Tuning a nanobody against a CooT family nickel-binding protein

The target is a CooT family nickel-binding protein from Chloroflexota.

Target sequence, possibly a single domain of the protein: MCLSNIFYVDSNGQQQEVMRDVAWMEAHDNGFLFVGLLGEQKFVQGEVRTIDFMDKHSVVLGVNIARHEQVSHASF

Starting nanobody, numbered sequentially along the chain: DVQLVESGGGLVQAGGSLRVSCAASGRTFSIGFMGWFRQAPGKEREFVAAIFWNGDLTYYADSVKGRFTISRDSAKNTVYLQMNSLKPEDTAVYYCAAINQRPVMTLTRAGAYDYWGQGTQVTVSS

Every structure and every effect on binding described here comes from a model's predictions, and none has been measured.

The first step changes Leu57 to Val in the binder's CDR2 loop, and by the model the variant is about as likely to bind as the start. Leucine rests against the target's His28 and Phe43, while the shorter valine reaches only His28. Touching Phe43 from here seems dispensable. The starting design remains the parent, the best design so far and the base for the next step.

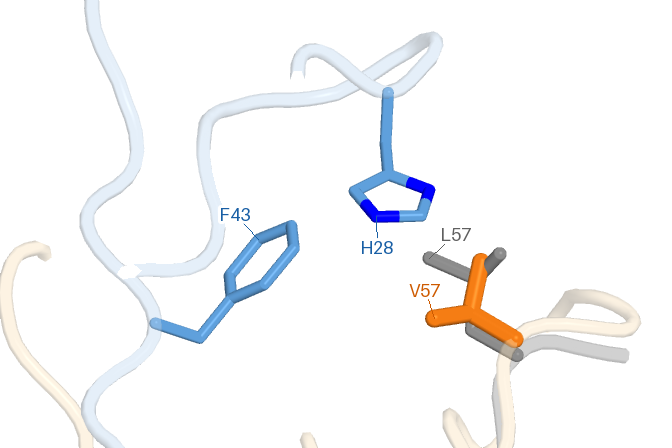
Leu57 to Val, with the old side chain in gray, the new one in orange, and the target's His28 and Phe43 in blue. Only one of the repeated predictions is pictured each time, with dashes for its possible hydrogen bonds; the text follows the consensus of the predictions, so the two can differ.

Next, Phe33 to Tyr, Leu57 to Ser and Leu107 to Val together make predicted binding far less likely. In the parent, Phe33 of CDR1 joins Leu57 against the target's Phe43, and Leu107 of CDR3 pairs its backbone with that of the target's Gln41. The model cannot place the variant reliably, so the cause stays open.

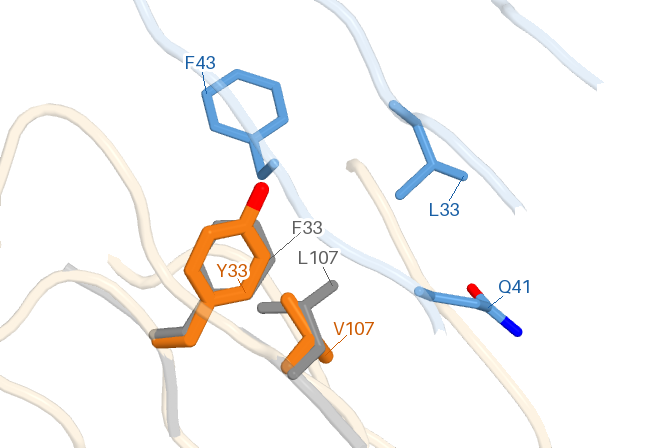
Leu107 to Val and Phe33 to Tyr, near the target's Leu33, Gln41 and Phe43.

Changing only Phe33 to Gly also leaves the nanobody far less likely to bind, by the model. Glycine has no side chain to lay against the target's Phe43, and no dependable complex emerges. The contact between the two aromatic rings probably helps anchor the binder.

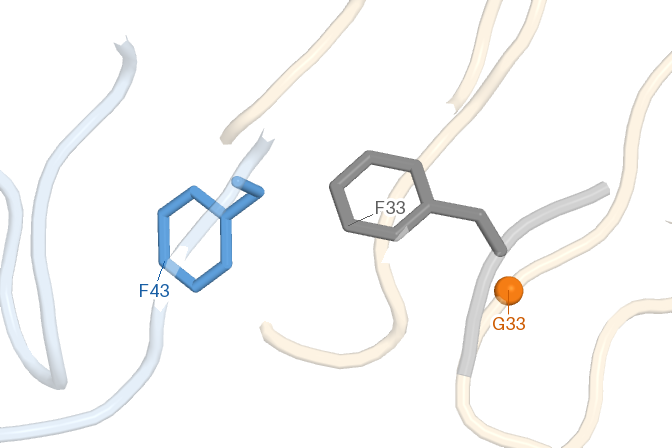
Phe33 to Gly, opposite the target's Phe43.

With Tyr59 to Phe in CDR2, the model finds the design more likely to bind. Tyrosine hydrogen bonds to the target's His28 and leans on its Leu33. Phenylalanine, lacking the hydroxyl, gives up that bond and nestles against the target's His28, Leu33 and Phe43. This largely nonpolar patch appears to prefer a plain ring. The variant becomes the parent.

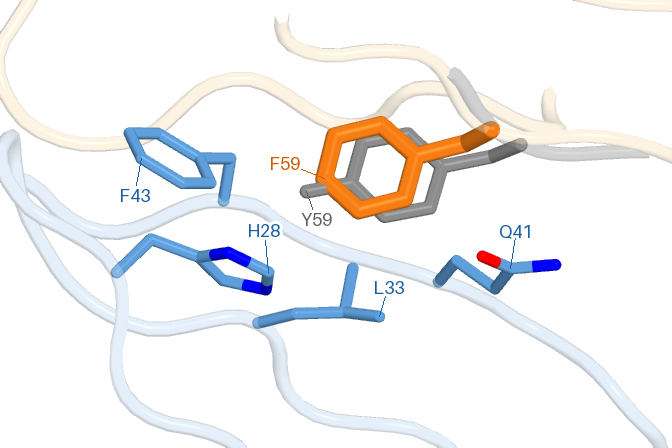
Tyr59 to Phe, among the target's His28, Leu33, Gln41 and Phe43.

The following step combines Phe33 to Tyr, Thr106 to Val and Leu107 to Phe, and binding becomes far less likely in the model. The parent's Phe33 and Leu107 both touch the target's Phe43, while Thr106 meets its Glu40 and Lys42. Larger side chains might crowd Phe43, but there is no trustworthy structure to confirm it.

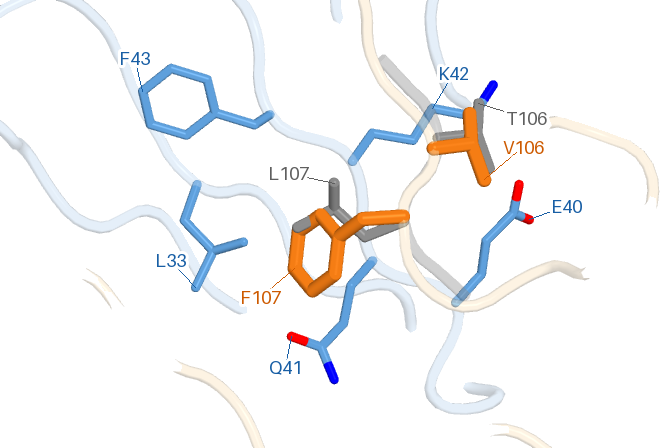
Leu107 to Phe and Thr106 to Val, beside the target's Leu33 and Glu40 through Phe43.

Replacing Thr108 with Gly in CDR3 gives a design predicted to be less likely to bind. Threonine lies against the target's Gln41 and hydrogen bonds to its backbone, whereas glycine keeps no lasting contact. The binder's Phe59 also loses touch with the target's His28 and Phe43, suggesting that threonine helps seat more than its own loop.

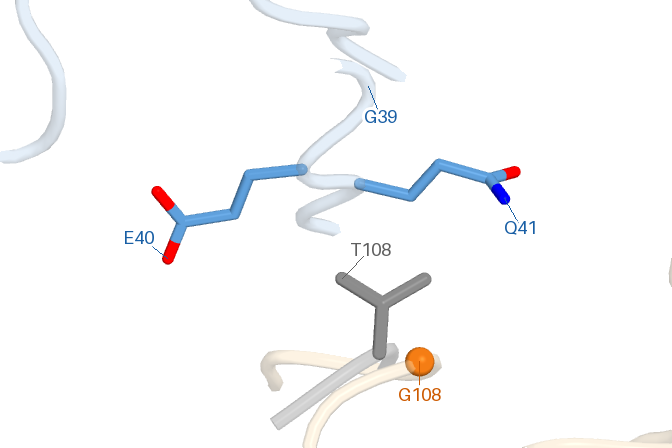
Thr108 to Gly, next to the target's Gly39, Glu40 and Gln41.

Leu57 to Gln makes the nanobody more likely to bind, by the model. Glutamine stays against the target's His28 and lets go of Phe43, and the binder's Thr106 drops its contact with the target's Glu40. Valine made the same contact without a gain, though in an earlier parent, so the contacts do not explain this result. Gln57 is carried forward with Phe59.

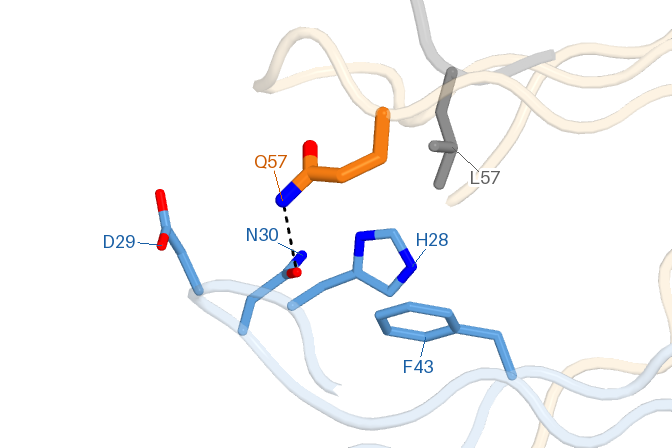
Leu57 to Gln, with the target's His28, Asp29, Asn30 and Phe43.

Phe52 to Arg, Val104 to Ile and Thr106 to Asp arrive together, and the model judges the result more likely to bind. In CDR2, Phe52 touched only the target's Asn30. The long, polar arginine hydrogen bonds to the target's Gln45 and Asp29 backbone and lies against Phe43. In CDR3, isoleucine keeps valine's contacts with the target's Tyr8, Val18 and Val44 and also reaches Gln16. Asp106 rests on the target's Lys42 as threonine did, while the binder's Arg109 loses its salt bridge to the target's Glu40. This step cannot divide the credit, and all three replacements enter the parent.

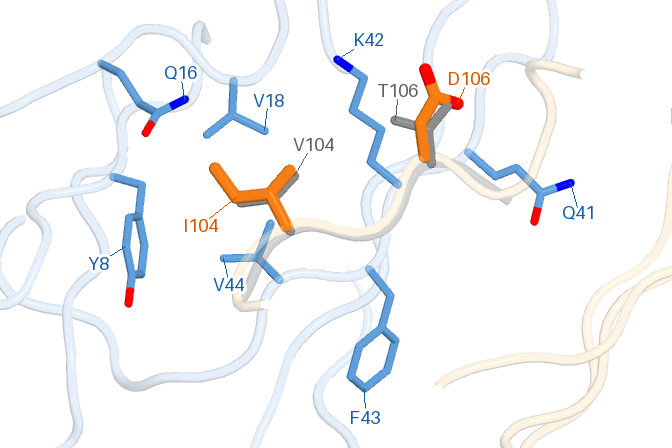
Val104 to Ile and Thr106 to Asp, with target residues including Tyr8, Gln16, Val18, Lys42 and Val44.

After Asp106 to Ser, predicted binding is about as likely as before. Either side chain sits against the target's Lys42, so a negative charge seems unnecessary here despite the nearby lysine. The binder's Arg52 and Gln57 gain hydrogen bonds to the target without evident benefit, and the parent keeps aspartate.

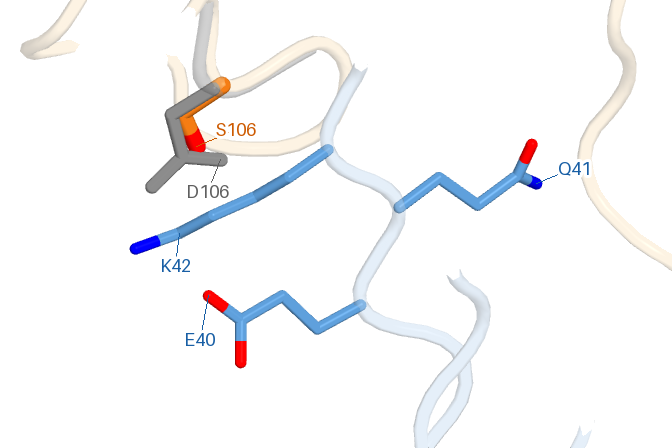
Asp106 to Ser, alongside the target's Glu40, Gln41 and Lys42.

The model rates Thr108 to Asp as less likely to bind. Aspartate preserves the hydrogen bond to the target's Gln41 backbone and the contact with Glu40, but no longer fits against Gln41. That loss, or an acid placed beside another acid, may outweigh a new salt bridge between the binder's Asp106 and the target's Lys42.

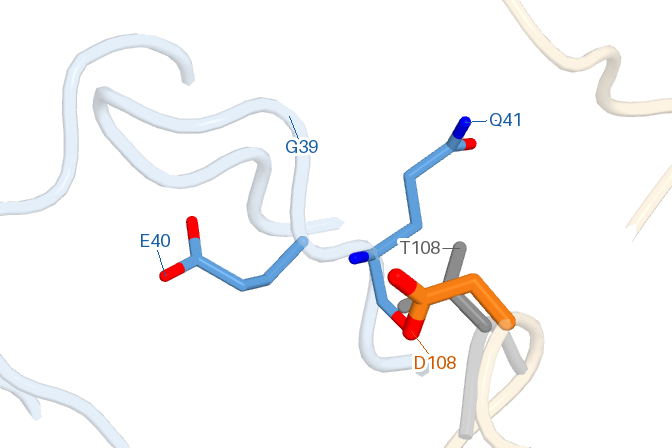
Thr108 to Asp, by the target's Gly39, Glu40 and Gln41.

Changing Ile104 to Ala makes binding less likely, according to the model. Isoleucine spans the target's Tyr8, Gln16, Val18 and Val44, but alanine's methyl group reaches only Val44. The binder's Met105 also comes off the target's Gln45. A small residue presumably leaves this mostly hydrophobic patch underfilled.

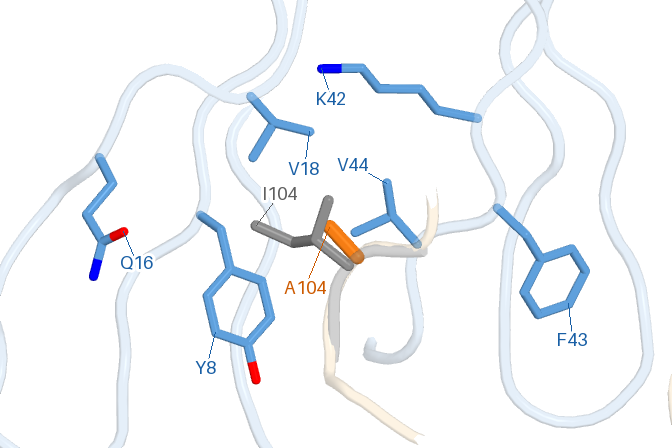
Ile104 to Ala, facing target residues including Tyr8, Gln16, Val18 and Val44.

A variant with Arg52 to Ala, Arg102 to Gly and Leu107 to Asn is far less likely to bind, by the model. Ala52 retains none of arginine's contacts. Asn107 keeps the backbone pairing with the target's Gln41 but loses leucine's packing against Gln41 and Phe43. Gly102 makes a backbone hydrogen bond to the target's Gln45, which Arg102 only grazed. The losses at binder positions 52 and 107 are plausible causes, though neither is isolated.

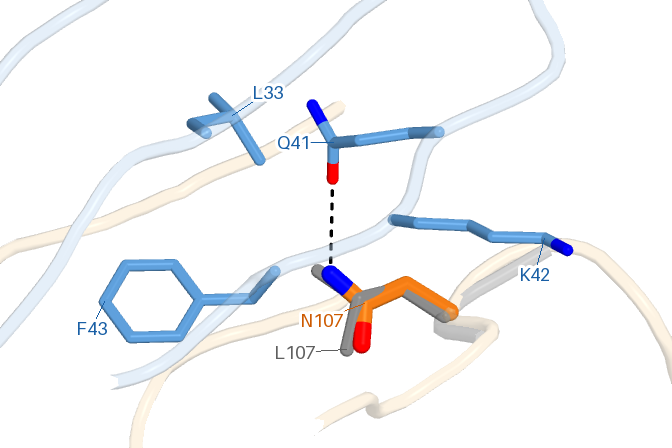
Leu107 to Asn, near the target's Leu33, Gln41, Lys42 and Phe43.

Within CDR3, Gln101 to His, Arg102 to Leu and Ile104 to Lys together make predicted binding far less likely. The first two positions only brush the target's Gln45 in the parent, so suspicion falls on putting a charged lysine against the target's Tyr8, Val18 and Val44. The variant's placement is too uncertain to check this.

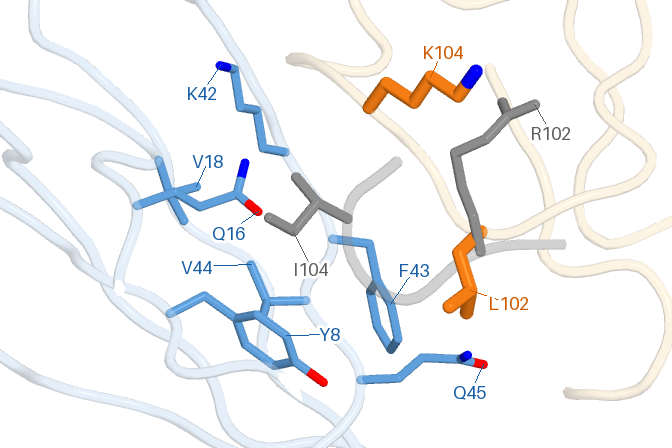
Ile104 to Lys and Arg102 to Leu, overlaid on the parent's pose near the target's Tyr8, Val18, Val44 and Gln45.

Pro103 to Ala leaves the modelled likelihood of binding essentially unchanged. Like proline, alanine touches the target's Tyr8 and forms a main-chain hydrogen bond with its Gln45. The backbone seems to matter more here than proline's rigid ring. The parent retains Pro103.

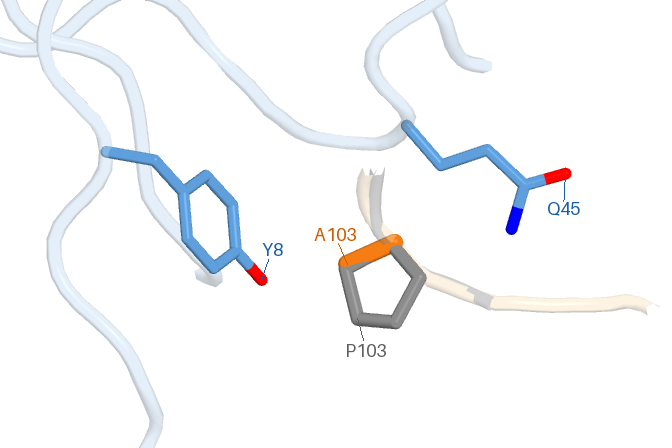
Pro103 to Ala, with the target's Tyr8 and Gln45.

Combining Arg52 to Gln, Ile104 to Pro and Leu107 to Gly yields a design the model considers far less likely to bind. No reliable arrangement is found. Glutamine shortens the reach toward the target's Asp29 and Gln45, proline may distort the loop beside its Val44, and glycine removes a side chain from its Phe43. Any of these could contribute.

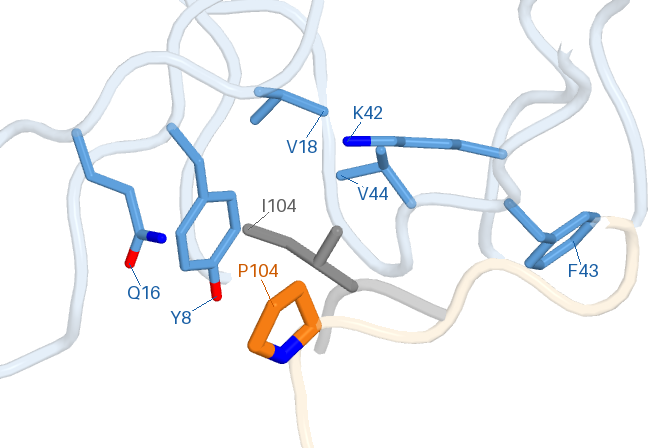
Ile104 to Pro, overlaid on the parent's pose by the target's Tyr8, Gln16, Val18 and Val44.

With Thr108 to Asn, the nanobody is less likely to bind in the prediction. Asparagine still touches the target's Glu40 and Gln41, but trades threonine's bond to the Gln41 backbone for bonds to that residue's side chain and the Gly39 backbone. The binder's Arg52 also loses its bond to the target's Gln45. Threonine's particular fit seems worth more than extra polar groups.

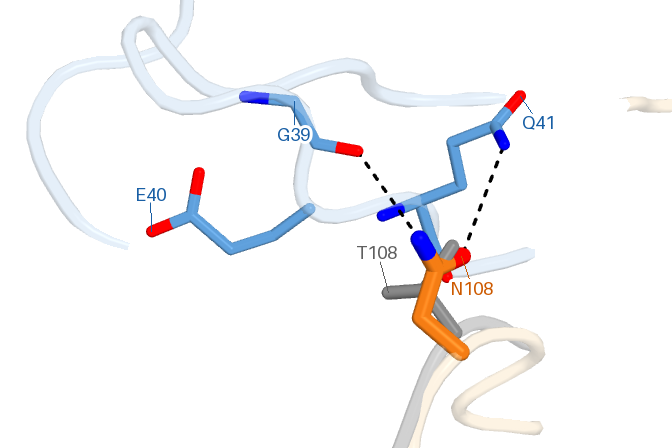
Thr108 to Asn, beside the target's Gly39, Glu40 and Gln41.

The model finds binding far less likely after Arg102 to Lys, Pro103 to Gly and Leu107 to Pro, and it cannot settle on a complex. In the parent, residues 103 and 107 pair with the target's backbone at Gln45 and Gln41. Proline has no amide hydrogen to donate and glycine adds flexibility, so this pairing may come undone.

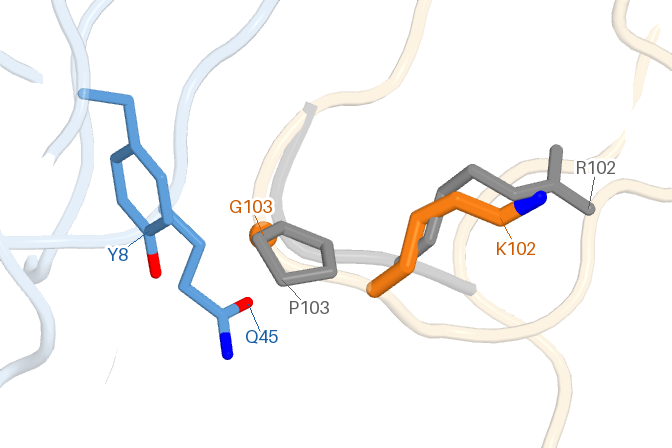
Pro103 to Gly and Arg102 to Lys, near the target's Tyr8 and Gln45.

Phe33 to Met produces a design that is less likely to bind, by the model. Methionine still reaches the target's Phe43, although the binder's Met105 loses contact with the target's Gln45. A flexible hydrophobic chain appears to be only a partial substitute for the flat ring.

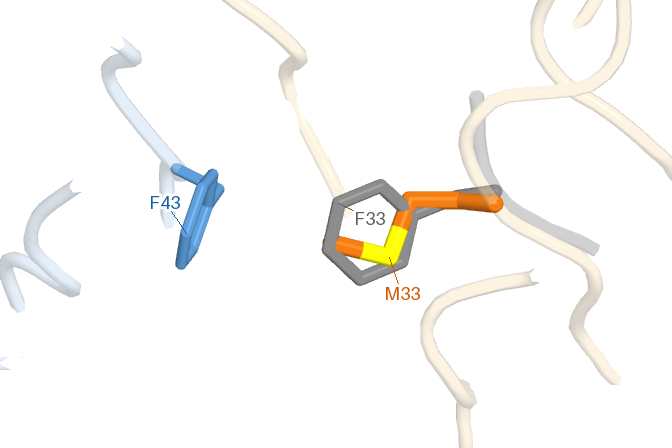
Phe33 to Met, against the target's Phe43.

Returning Ile104 to Val makes predicted binding far less likely. Isoleucine covers the target's Tyr8, Gln16, Val18 and Val44, while the valine variant has no convincing bound position. This isolates isoleucine as important in the current parent. Yet earlier parents tolerated valine, and the smaller alanine costs less, so lost contacts alone cannot explain the size of the drop.

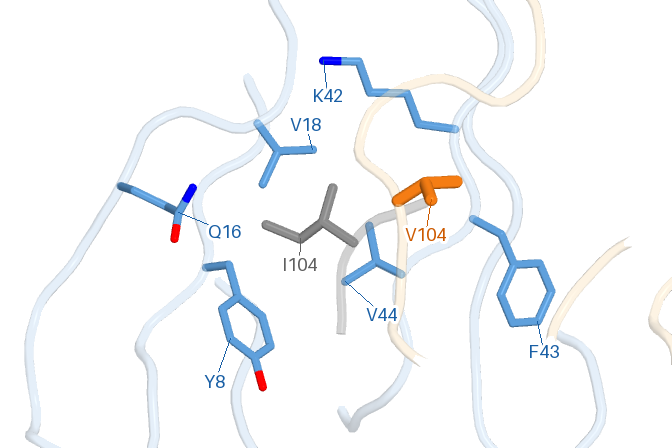
Ile104 to Val, overlaid on the parent's pose with the target's Tyr8, Gln16, Val18 and Val44.

The best design overall carries Phe52 to Arg, Leu57 to Gln, Tyr59 to Phe, Val104 to Ile and Thr106 to Asp. By the model, it is far more likely to bind than the start, and its interface is predicted with confidence.

Final sequence: DVQLVESGGGLVQAGGSLRVSCAASGRTFSIGFMGWFRQAPGKEREFVAAIRWNGDQTFYADSVKGRFTISRDSAKNTVYLQMNSLKPEDTAVYYCAAINQRPIMDLTRAGAYDYWGQGTQVTVSS

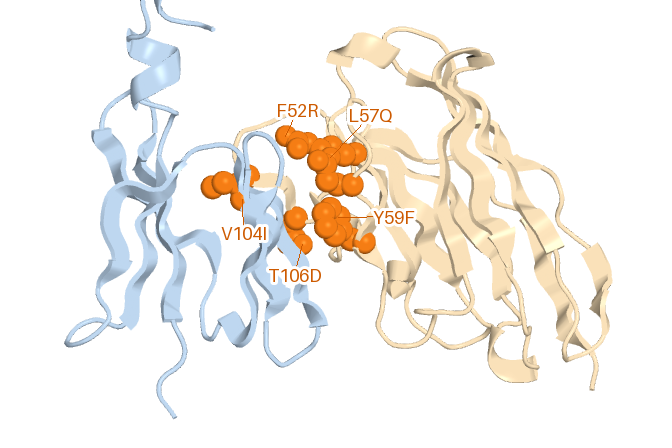
The final complex, with the target in pale blue, the binder in pale orange and the side chains that differ from the start as orange spheres.

The predictions favor a binder that runs CDR3 along the target's strand from Gln41 to Gln45, pairing backbones through binder residues 103, 105 and 107. They also favor surrounding the target's Phe43, with plain aromatic rings at binder positions 33 and 59 and probably with Leu107 and Arg52, although those two were only changed alongside other residues. Binder position 104 does best with isoleucine over the target's Tyr8, Val18 and Val44, and position 108 with threonine, which both packs against the target's Gln41 and bonds to its backbone. Glutamine is preferred at position 57, while 103 accepts alanine and 106 accepts serine.

The predictions argue against removing the binder's ring at 33, shrinking Ile104, or exchanging Thr108 for glycine, aspartate or asparagine. On the weaker evidence of combined replacements, they also discourage tyrosine at 33, lysine at 104, and prolines at 104 or 107, where the loop lies along the target's strand.